The target was a winged helix-turn-helix transcriptional regulator from an unclassified Mesorhizobium.

Target sequence: MVSKTSKGRCVEACEFLEAVGNPTRLLVLAHLLDGEQSVNELLEKVGSNHTQAALSQNLAKLRRAGLVSTRRESQWIYYSCDSPAVRQLLAFLEDTFGDLRPKASHRAAHVSR

Starting minibinder, 64 residues: EPGMTLEQVNELLQQLKRWVEEFSKNGGTAPEPQVPPHLEQFKDDYDRFNDFPQKFFLRMTYGQ

The two are predicted to dock like this:
């Protein structure tokens, strides 16, 4: 790729923020920084209110943005994230706001502990 | 006490995206973003959030 203009860098920043600025995708990335995972493993971690089809669509968006990579092993597809920008952002968010993964549910405030 | 939800954190990320768009559109300037009124209770955390991503993305955008 040839050198980028400052407008090109703003486009990249906006594309990055569009990709990570979704609750499901941000949570997926947080899990992937701990290690590669299959779609089924991610589905268990993001919760029962997500379908596999919806998760797969979100993973495709992350892959198109260049934030995750895939590795096929037999019939299984594993996702990983090795983006320094994602790692820096999530470290900052967790330092500032706490762990994003164990969260309270607004719809079930008194349910399950 | 309850902290910010994942949805609220993502709201701040969308605010940052809009700021970068405006900054780029206006040739390297944009009004300083302010904590959304419904998140005022998190103003100290918001000020830390706004300080880091703004500096990080300005450096990414203009190569400083």
């Amino acid at each position: 790729m040839v050198s980028k203009t400052s407008k090109g860098r703003c486009v990249e920043a906006c594309e990055f923020l569009e990709a990570v600025g979704n609750p499901t995708r941000l949570l997926v990335l947080a899990h992937l920084l701990d290690g590669e995972q299959s779609v089924n493993e991610l589905l268990e971690k993001v919760g029962s209110n997500h379908t596999q089809a919806a998760l797969s669509q979100n993973l495709a968006k992350l892959r198109r943005a260049g934030l995750v990579s895939t590795r096929r092993e037999s019939q299984w597809i594993y996702y990983s994230c090795d983006s320094p920008a994602v790692r820096q952002l999530l470290a900052f968010l967790e330092d500032t706001f706490g762990d994003l993964r164990p969260k309270a549910s607004h719809r079930a405030a008194h349910v399950s502990r | 006490e309850p902290g910010m939800t994942l949805e609220q954190v993502n709201e701040l990320l969308q605010q940052l995206k809009r700021w970068v768009e405006e900054f780029s559109k206006n040739g390297g300037t944009a009004p300083e973003p302010q904590v959304p009124p419904h998140l005022e209770q998190f103003k100290d955390d918001y000020d830390r959030f706004n300080d880091f991503p703004q500096k990080f993305f300005l450096r990414m955008t203009y190569g400083q």

All structures and outcomes below were computed predictions, untested by experiment.

## Step 1: Position 49

When binder phenylalanine 49 was changed to tyrosine, the predicted verdict for binding was impairment. In the starting design, which served as the template, Phe49 on helix 2 lay against the target's Phe92, Leu93 and Phe97. The variant could not be placed reliably, perhaps because its added hydroxyl was costly to bury among these nonpolar side chains.

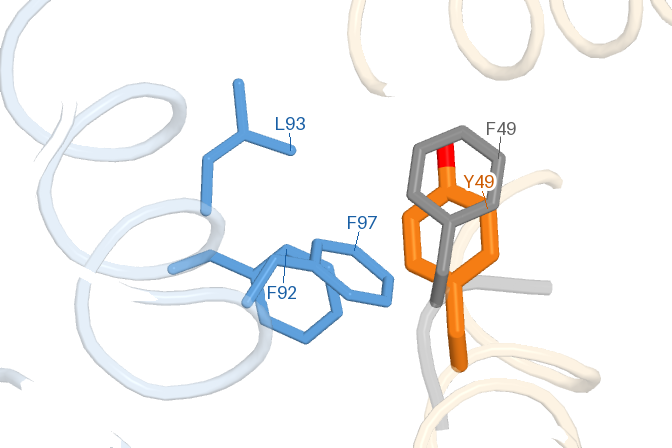
Phenylalanine 49 to tyrosine, with the old side chain gray, the new one orange, and target Phe92, Leu93 and Phe97 blue. These views use one predicted model apiece and draw its polar contacts as dashes; the description keeps to bonds found in a majority of the models.

## Step 2: Positions 21 and 49

With glutamate 21 changed to arginine and phenylalanine 49 to tyrosine, predicted engagement with the target faded sharply. Glu21, on binder helix 1, had touched target Cys14, and the variant had no dependable bound structure. Since the pair fared worse than Tyr49 alone, the arginine probably added a penalty, at least in this background.

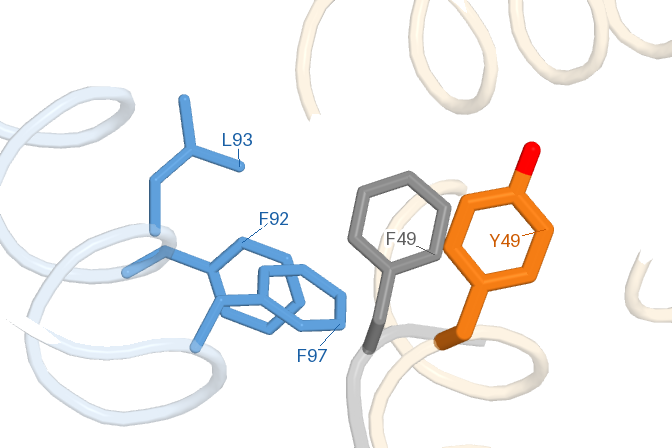
Phenylalanine 49 to tyrosine beside target Phe92, Leu93 and Phe97.

## Step 3: Position 17

The substitution of lysine 17 to proline amounted to a large predicted setback. Binder Lys17 had rested on the target's Cys14, Leu17 and Glu18, forming a salt bridge with the last. Proline carries no charge and lacks the amide hydrogen needed within a helix, so it may have both removed that pairing and distorted helix 1. The variant's placement was uncertain.

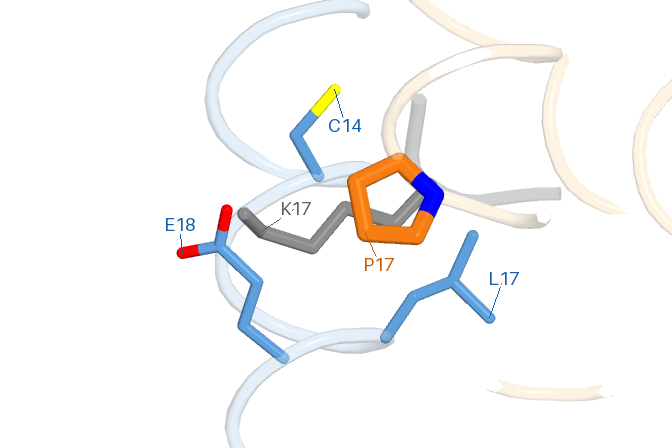
Lysine 17 to proline beside target Cys14, Leu17 and Glu18.

## Step 4: Positions 21 and 49

When glutamate 21 was changed to aspartate and phenylalanine 49 to tyrosine, the computed verdict was severe impairment. No reliable complex showed what became of the contacts with target Cys14, Phe92, Leu93 and Phe97. Aspartate kept the negative charge that arginine had reversed, so charge alone could not explain both results. Glutamate's combination of length, charge and helix preference may have mattered.

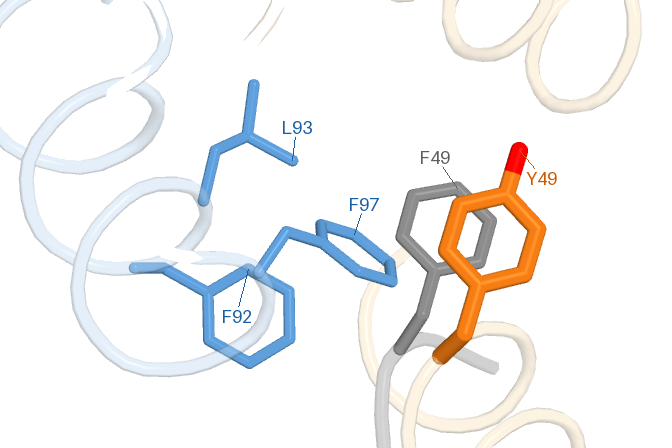
Phenylalanine 49 to tyrosine, with the variant superimposed on the template's pose, near target Phe92, Leu93 and Phe97.

## Step 5: Positions 24 and 45

Modelled engagement faded with serine 24 changed to aspartate and aspartate 45 to isoleucine. In the template, Ser24 on helix 1 met target Cys10, and Asp45 on helix 2 met target Phe97. One substitution added a charge and the other removed one, but the new contacts were unresolved and the effects could not be separated.

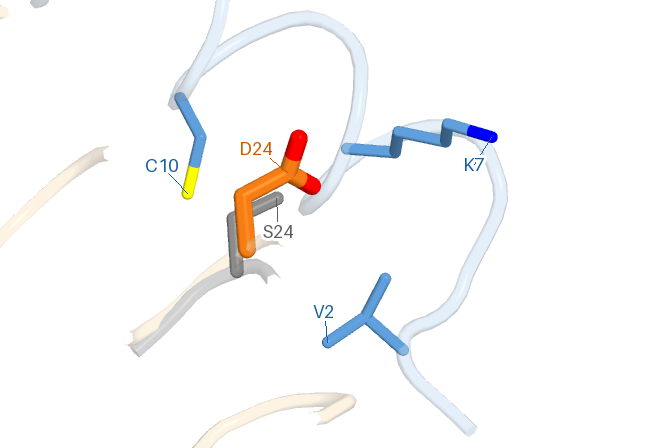
Serine 24 to aspartate near target Val2, Lys7 and Cys10.

## Step 6: Position 49

Changing phenylalanine 49 to methionine was, in sum, a predicted setback. The variant found no well-defined position against target Phe92, Leu93 and Phe97. Methionine is nonpolar but flexible, so this result and that for tyrosine suggested that the patch preferred a rigid, flat ring without a polar group.

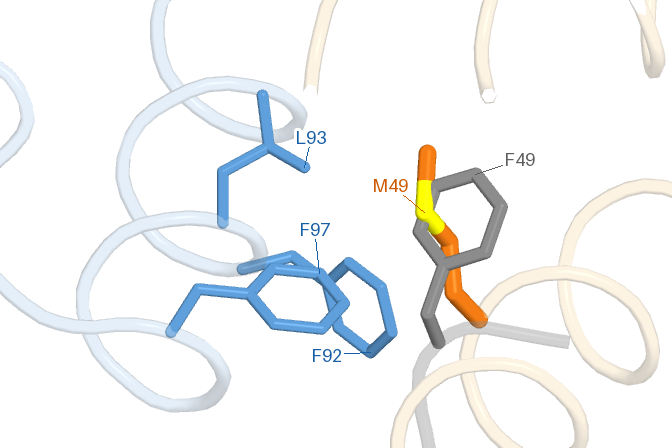
Phenylalanine 49 to methionine beside target Phe92, Leu93 and Phe97.

## Step 7: Position 10

When asparagine 10 was changed to leucine, binding was predicted to be impaired. Asn10, on binder helix 1, had fitted against target Gly21, Asn22 and Pro23 and hydrogen-bonded to the backbone of Asn22. The new arrangement was uncertain, but leucine may have been too bulky so close to the target's main chain.

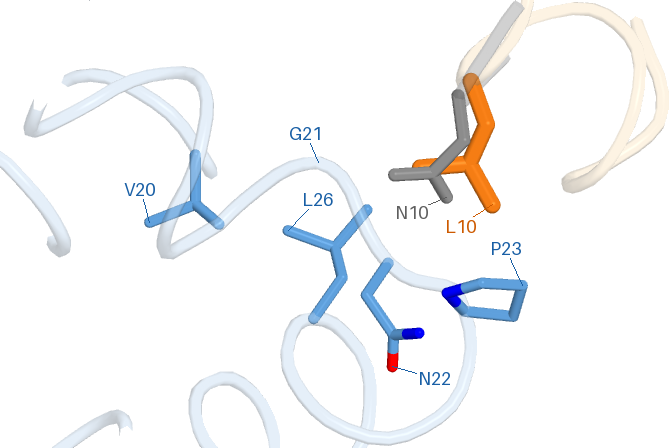
Asparagine 10 to leucine near target Gly21, Asn22 and Pro23.

## Step 8: Position 16

The leucine 16 to glutamine variant was expected to engage the target more weakly. Binder Leu16, on helix 1, had made a hydrophobic contact with target Leu17. A polar amide was presumably a poorer partner for that side chain, although no trustworthy complex was available to show it.

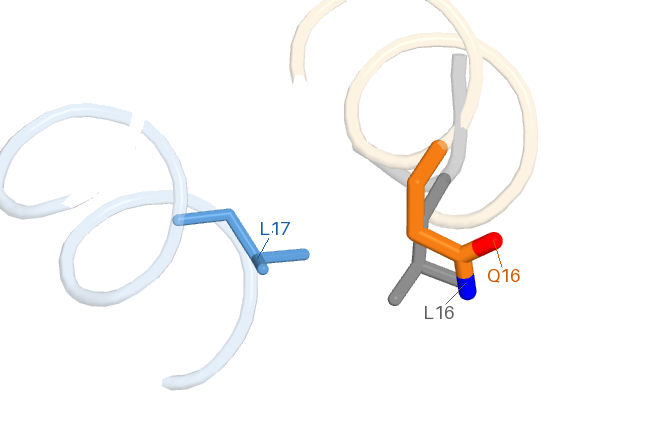
Leucine 16 to glutamine, with the variant overlaid on the template's pose, beside target Leu17.

## Step 9: Position 57

Phenylalanine 57 to isoleucine came out as a neutral change in the prediction. Phe57, on binder helix 2, had touched target Ala13 and Leu17, whereas isoleucine made no consistent contact. Binder Val9, Leu13 and Phe52 gained contacts with target Leu100, Leu26 and Leu89, respectively, possibly offsetting this and other losses at target Gly21 and Cys14. The starting design remained the template.

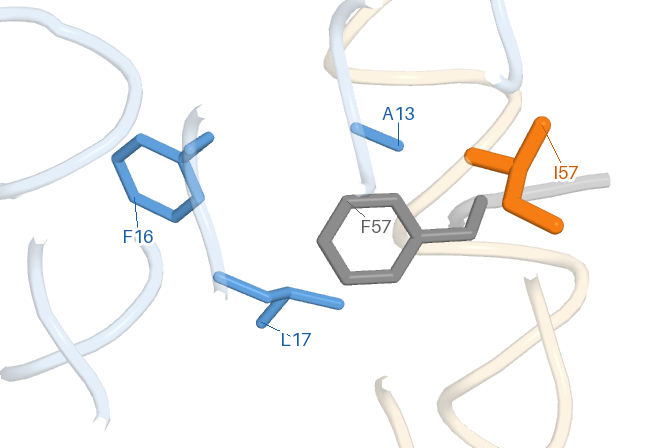
Phenylalanine 57 to isoleucine near target Ala13, Phe16 and Leu17.

## Step 10: Positions 45 and 49

When aspartate 45 and phenylalanine 49 were both changed to tryptophan, the predicted verdict was impairment. The original residues sat a helical turn apart, and both touched target Phe97. Two large indole rings may have crowded this shared surface, but the variant's position was doubtful and neither substitution could be singled out.

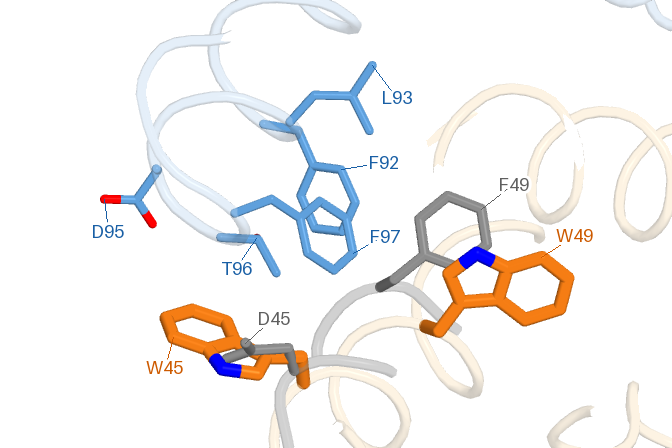
Aspartate 45 and phenylalanine 49 to tryptophan near target Phe92, Leu93, Thr96 and Phe97.

## Step 11: Position 3

The glycine 3 to arginine variant's predicted engagement intensified greatly, and it became the template. Gly3, in the binder's N-terminal loop, had no persistent partner, and arginine only grazed target Phe97 and Asp99. Such slight contact did not explain so large a gain. Attraction to the aspartate or a less flexible loop might have contributed.

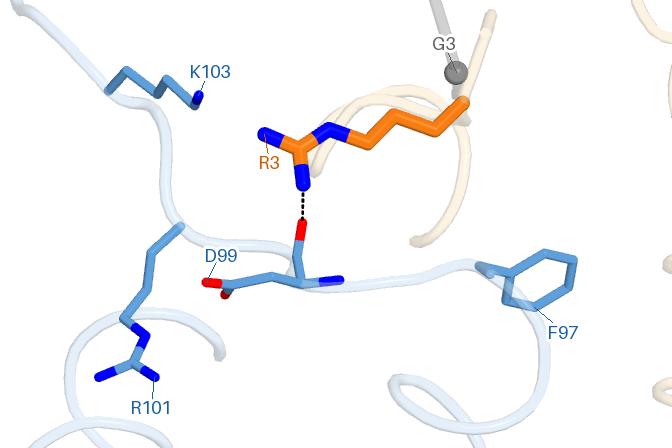
Glycine 3 to arginine near target Phe97, Asp99, Arg101 and Lys103.

## Step 12: Positions 6 and 45

Together, leucine 6 to valine and aspartate 45 to valine were a large computed setback. Binder Leu6 had reached from helix 1 to target Pro23, Leu26, Leu27 and Leu100, while binder Asp45 met target Phe97. The variant could not be positioned with confidence. Valine is shorter than leucine, and its branching near the backbone suits helices poorly, so either site could have suffered.

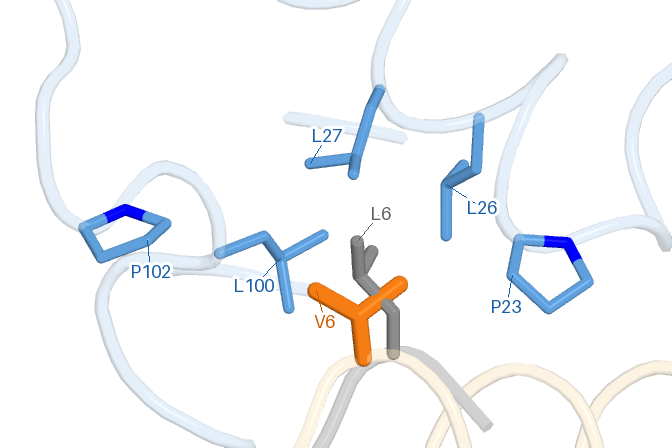
Leucine 6 to valine among target Pro23, Leu26, Leu27 and Leu100.

## Step 13: Position 52

When phenylalanine 52 was changed to isoleucine, predicted binding was severely impaired. Phe52, on binder helix 2, had leaned on target Phe92, and the variant gave no convincing complex. Isoleucine preserved the hydrophobic character, which suggested that the ring's reach and broad face were what mattered.

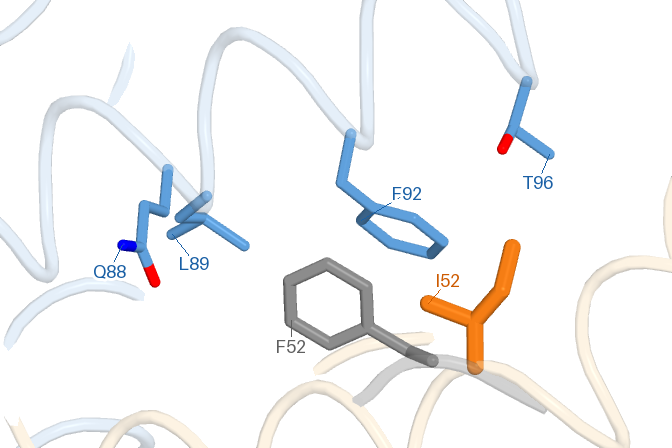
Phenylalanine 52 to isoleucine near target Gln88, Leu89, Phe92 and Thr96.

## Step 14: Position 10

Modelled engagement intensified in the asparagine 10 to alanine variant, which became the template. Alanine gave up the hydrogen bond to the target's backbone yet stayed against its Gly21, Asn22 and Pro23. Binder Leu13 gained contacts with target Val20 and Leu89, and binder Arg48 with target Thr96. Given the setback with leucine, a small, helix-favoring residue probably allowed a closer fit that outweighed the lost bond.

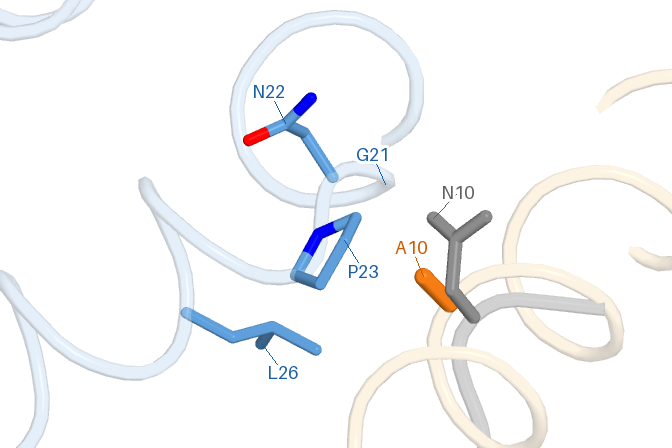
Asparagine 10 to alanine near target Gly21, Asn22, Pro23 and Leu26.

## Step 15: Position 17

Lysine 17 to tyrosine amounted to a predicted setback. Tyrosine still lay against target Cys14, Leu17 and Glu18, but the salt bridge to Glu18 was gone. Binder Gln14 gained packing with target Gly21, while binder Glu21 parted from target Cys14. Because position 17 kept its neighbors, the missing positive charge was the likeliest cause.

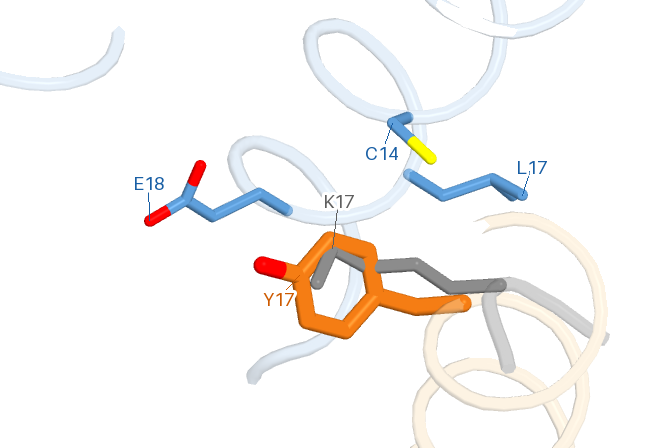
Lysine 17 to tyrosine beside target Cys14, Leu17 and Glu18.

## Step 16: Positions 53 and 57

When proline 53 was changed to methionine and phenylalanine 57 to leucine, the computed verdict was improvement, and both entered the template. Binder Pro53 had made no lasting contact, whereas methionine reached target Leu89. Binder Phe57 had by now shifted to target Cys10, and leucine met target Leu17 instead.

Among other adjustments, binder Phe56 replaced Leu13 against target Leu89, and binder Leu12 left target Phe97. Removing proline may have steadied helix 2 while adding nonpolar contact, but neither substitution was tested alone.

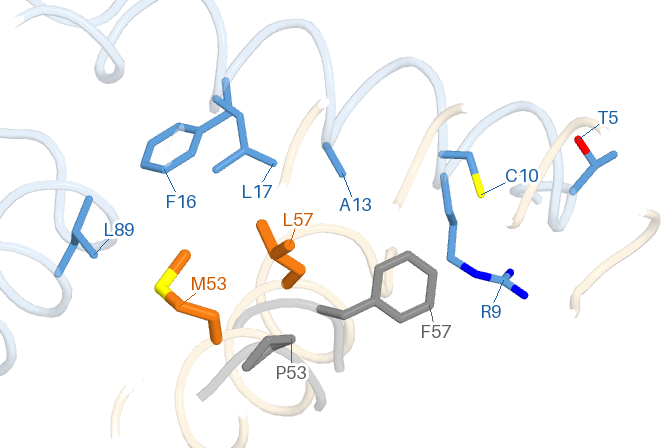
Proline 53 to methionine and phenylalanine 57 to leucine near target Cys10, Leu17 and Leu89.

## Step 17: Positions 24 and 49

With serine 24 changed to leucine and phenylalanine 49 to valine, expected engagement faded sharply. Leucine kept serine's contact with target Cys10 and added target Lys7 and Val11. Valine retained target Phe92 and Phe97 but fell short of Leu93, and binder Leu16 and Phe56 lost target Leu17 and Leu89, respectively. Loss of the ring was a plausible cause, given the earlier results at position 49, although Leu24 may have contributed.

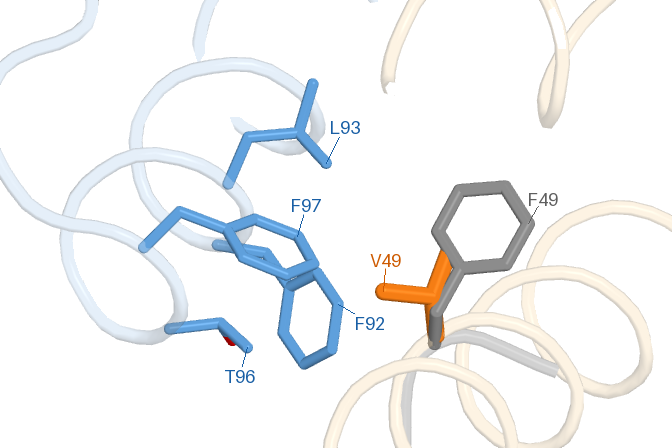
Phenylalanine 49 to valine beside target Phe92, Leu93, Thr96 and Phe97.

## Step 18: Positions 52 and 56

Phenylalanine 52 to asparagine with phenylalanine 56 to glutamine added up to a predicted setback. Binder position 52 kept target Phe92 but lost target Leu89. Phe56, a turn further along helix 2, had covered target Phe16, Ala85, Gln88 and Leu89, whereas glutamine held no stable contact. The amides probably matched this largely nonpolar surface poorly, and a new hydrogen bond from binder Gln14 to target Glu18 apparently did not compensate.

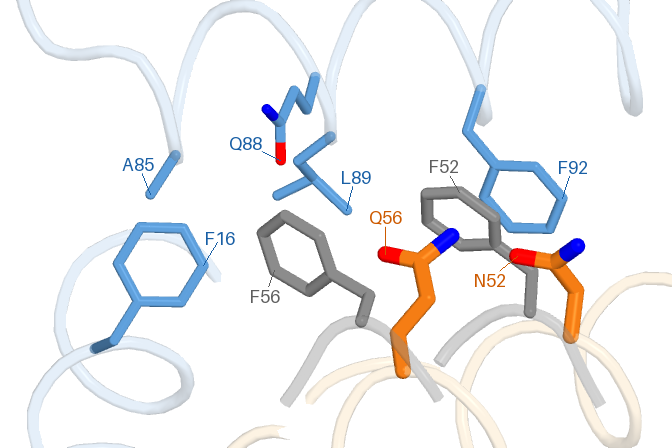
Phenylalanine 52 to asparagine and phenylalanine 56 to glutamine near target Phe16, Ala85, Gln88, Leu89 and Phe92.

## Step 19: Positions 9 and 61

When valine 9 and threonine 61 were both changed to isoleucine, the predicted verdict was improvement, and the pair was retained. On helix 1, Ile9 kept target Leu93 and Phe97 and, being one carbon larger, also reached target Leu26. On helix 2, Thr61 had touched target Arg9, Glu12 and Ala13 and made a backbone hydrogen bond to target Lys4, whereas Ile61 lay against target Ser6 and Cys10.

Elsewhere, hydrogen bonds appeared between binder Gln14 and target Glu18 and between the backbones of binder Gly27 and target Val2, while some packing on target Leu17, Gly21 and Leu89 was lost. The gain could have come from either substitution or both.

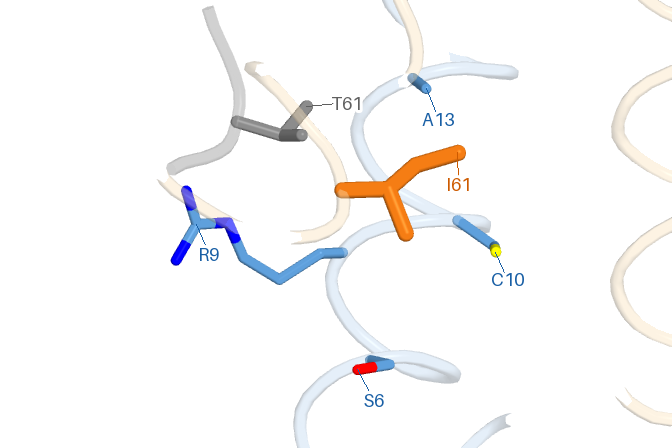
Threonine 61 to isoleucine, with the previous binder superimposed on the new pose, near target Ser6, Arg9, Cys10 and Ala13.

## The resulting design

The best design overall carried Arg3, Ile9, Ala10, Met53, Leu57 and Ile61, and was predicted to be far better than the start.

Final sequence: EPRMTLEQIAELLQQLKRWVEEFSKNGGTAPEPQVPPHLEQFKDDYDRFNDFMQKFLLRMIYGQ

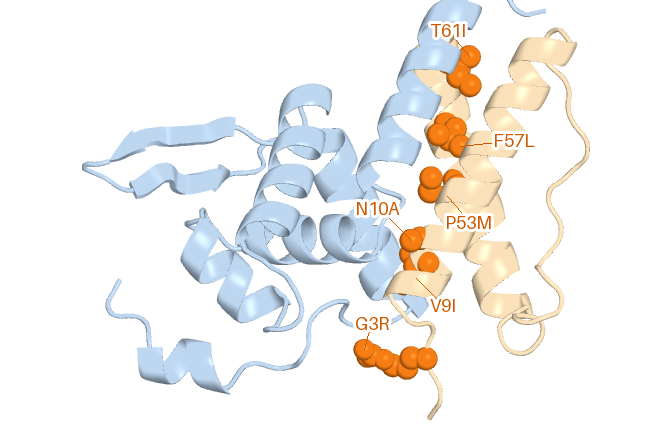
The whole final complex, with the target pale blue, the binder pale orange and side chains that differ from the start as orange spheres.

The predictions favored a mainly hydrophobic interface carried by two binder helices. On helix 2, they preferred phenylalanine at 49 and 52, facing the target surface formed by Leu89, Phe92, Leu93 and Phe97, with less direct support for phenylalanine at 56. On helix 1, they favored leucine at 16, a small residue at 10 against target Gly21 to Pro23, and lysine at 17 to pair with target Glu18. Binder Leu6 also made broad nonpolar contact. Arginine at binder position 3 gave the largest gain, for unclear reasons, while Met53 with Leu57 and Ile9 with Ile61 were supported only as pairs.

In the binder, the predictions disfavored any tested replacement of Phe49 or Phe52, leucine's bulk at 10, a polar amide at 16, and proline or tyrosine at 17. Substitutions at 6, 21, 24, 45 and 56 appeared only in unfavorable pairs, so their individual costs remained uncertain.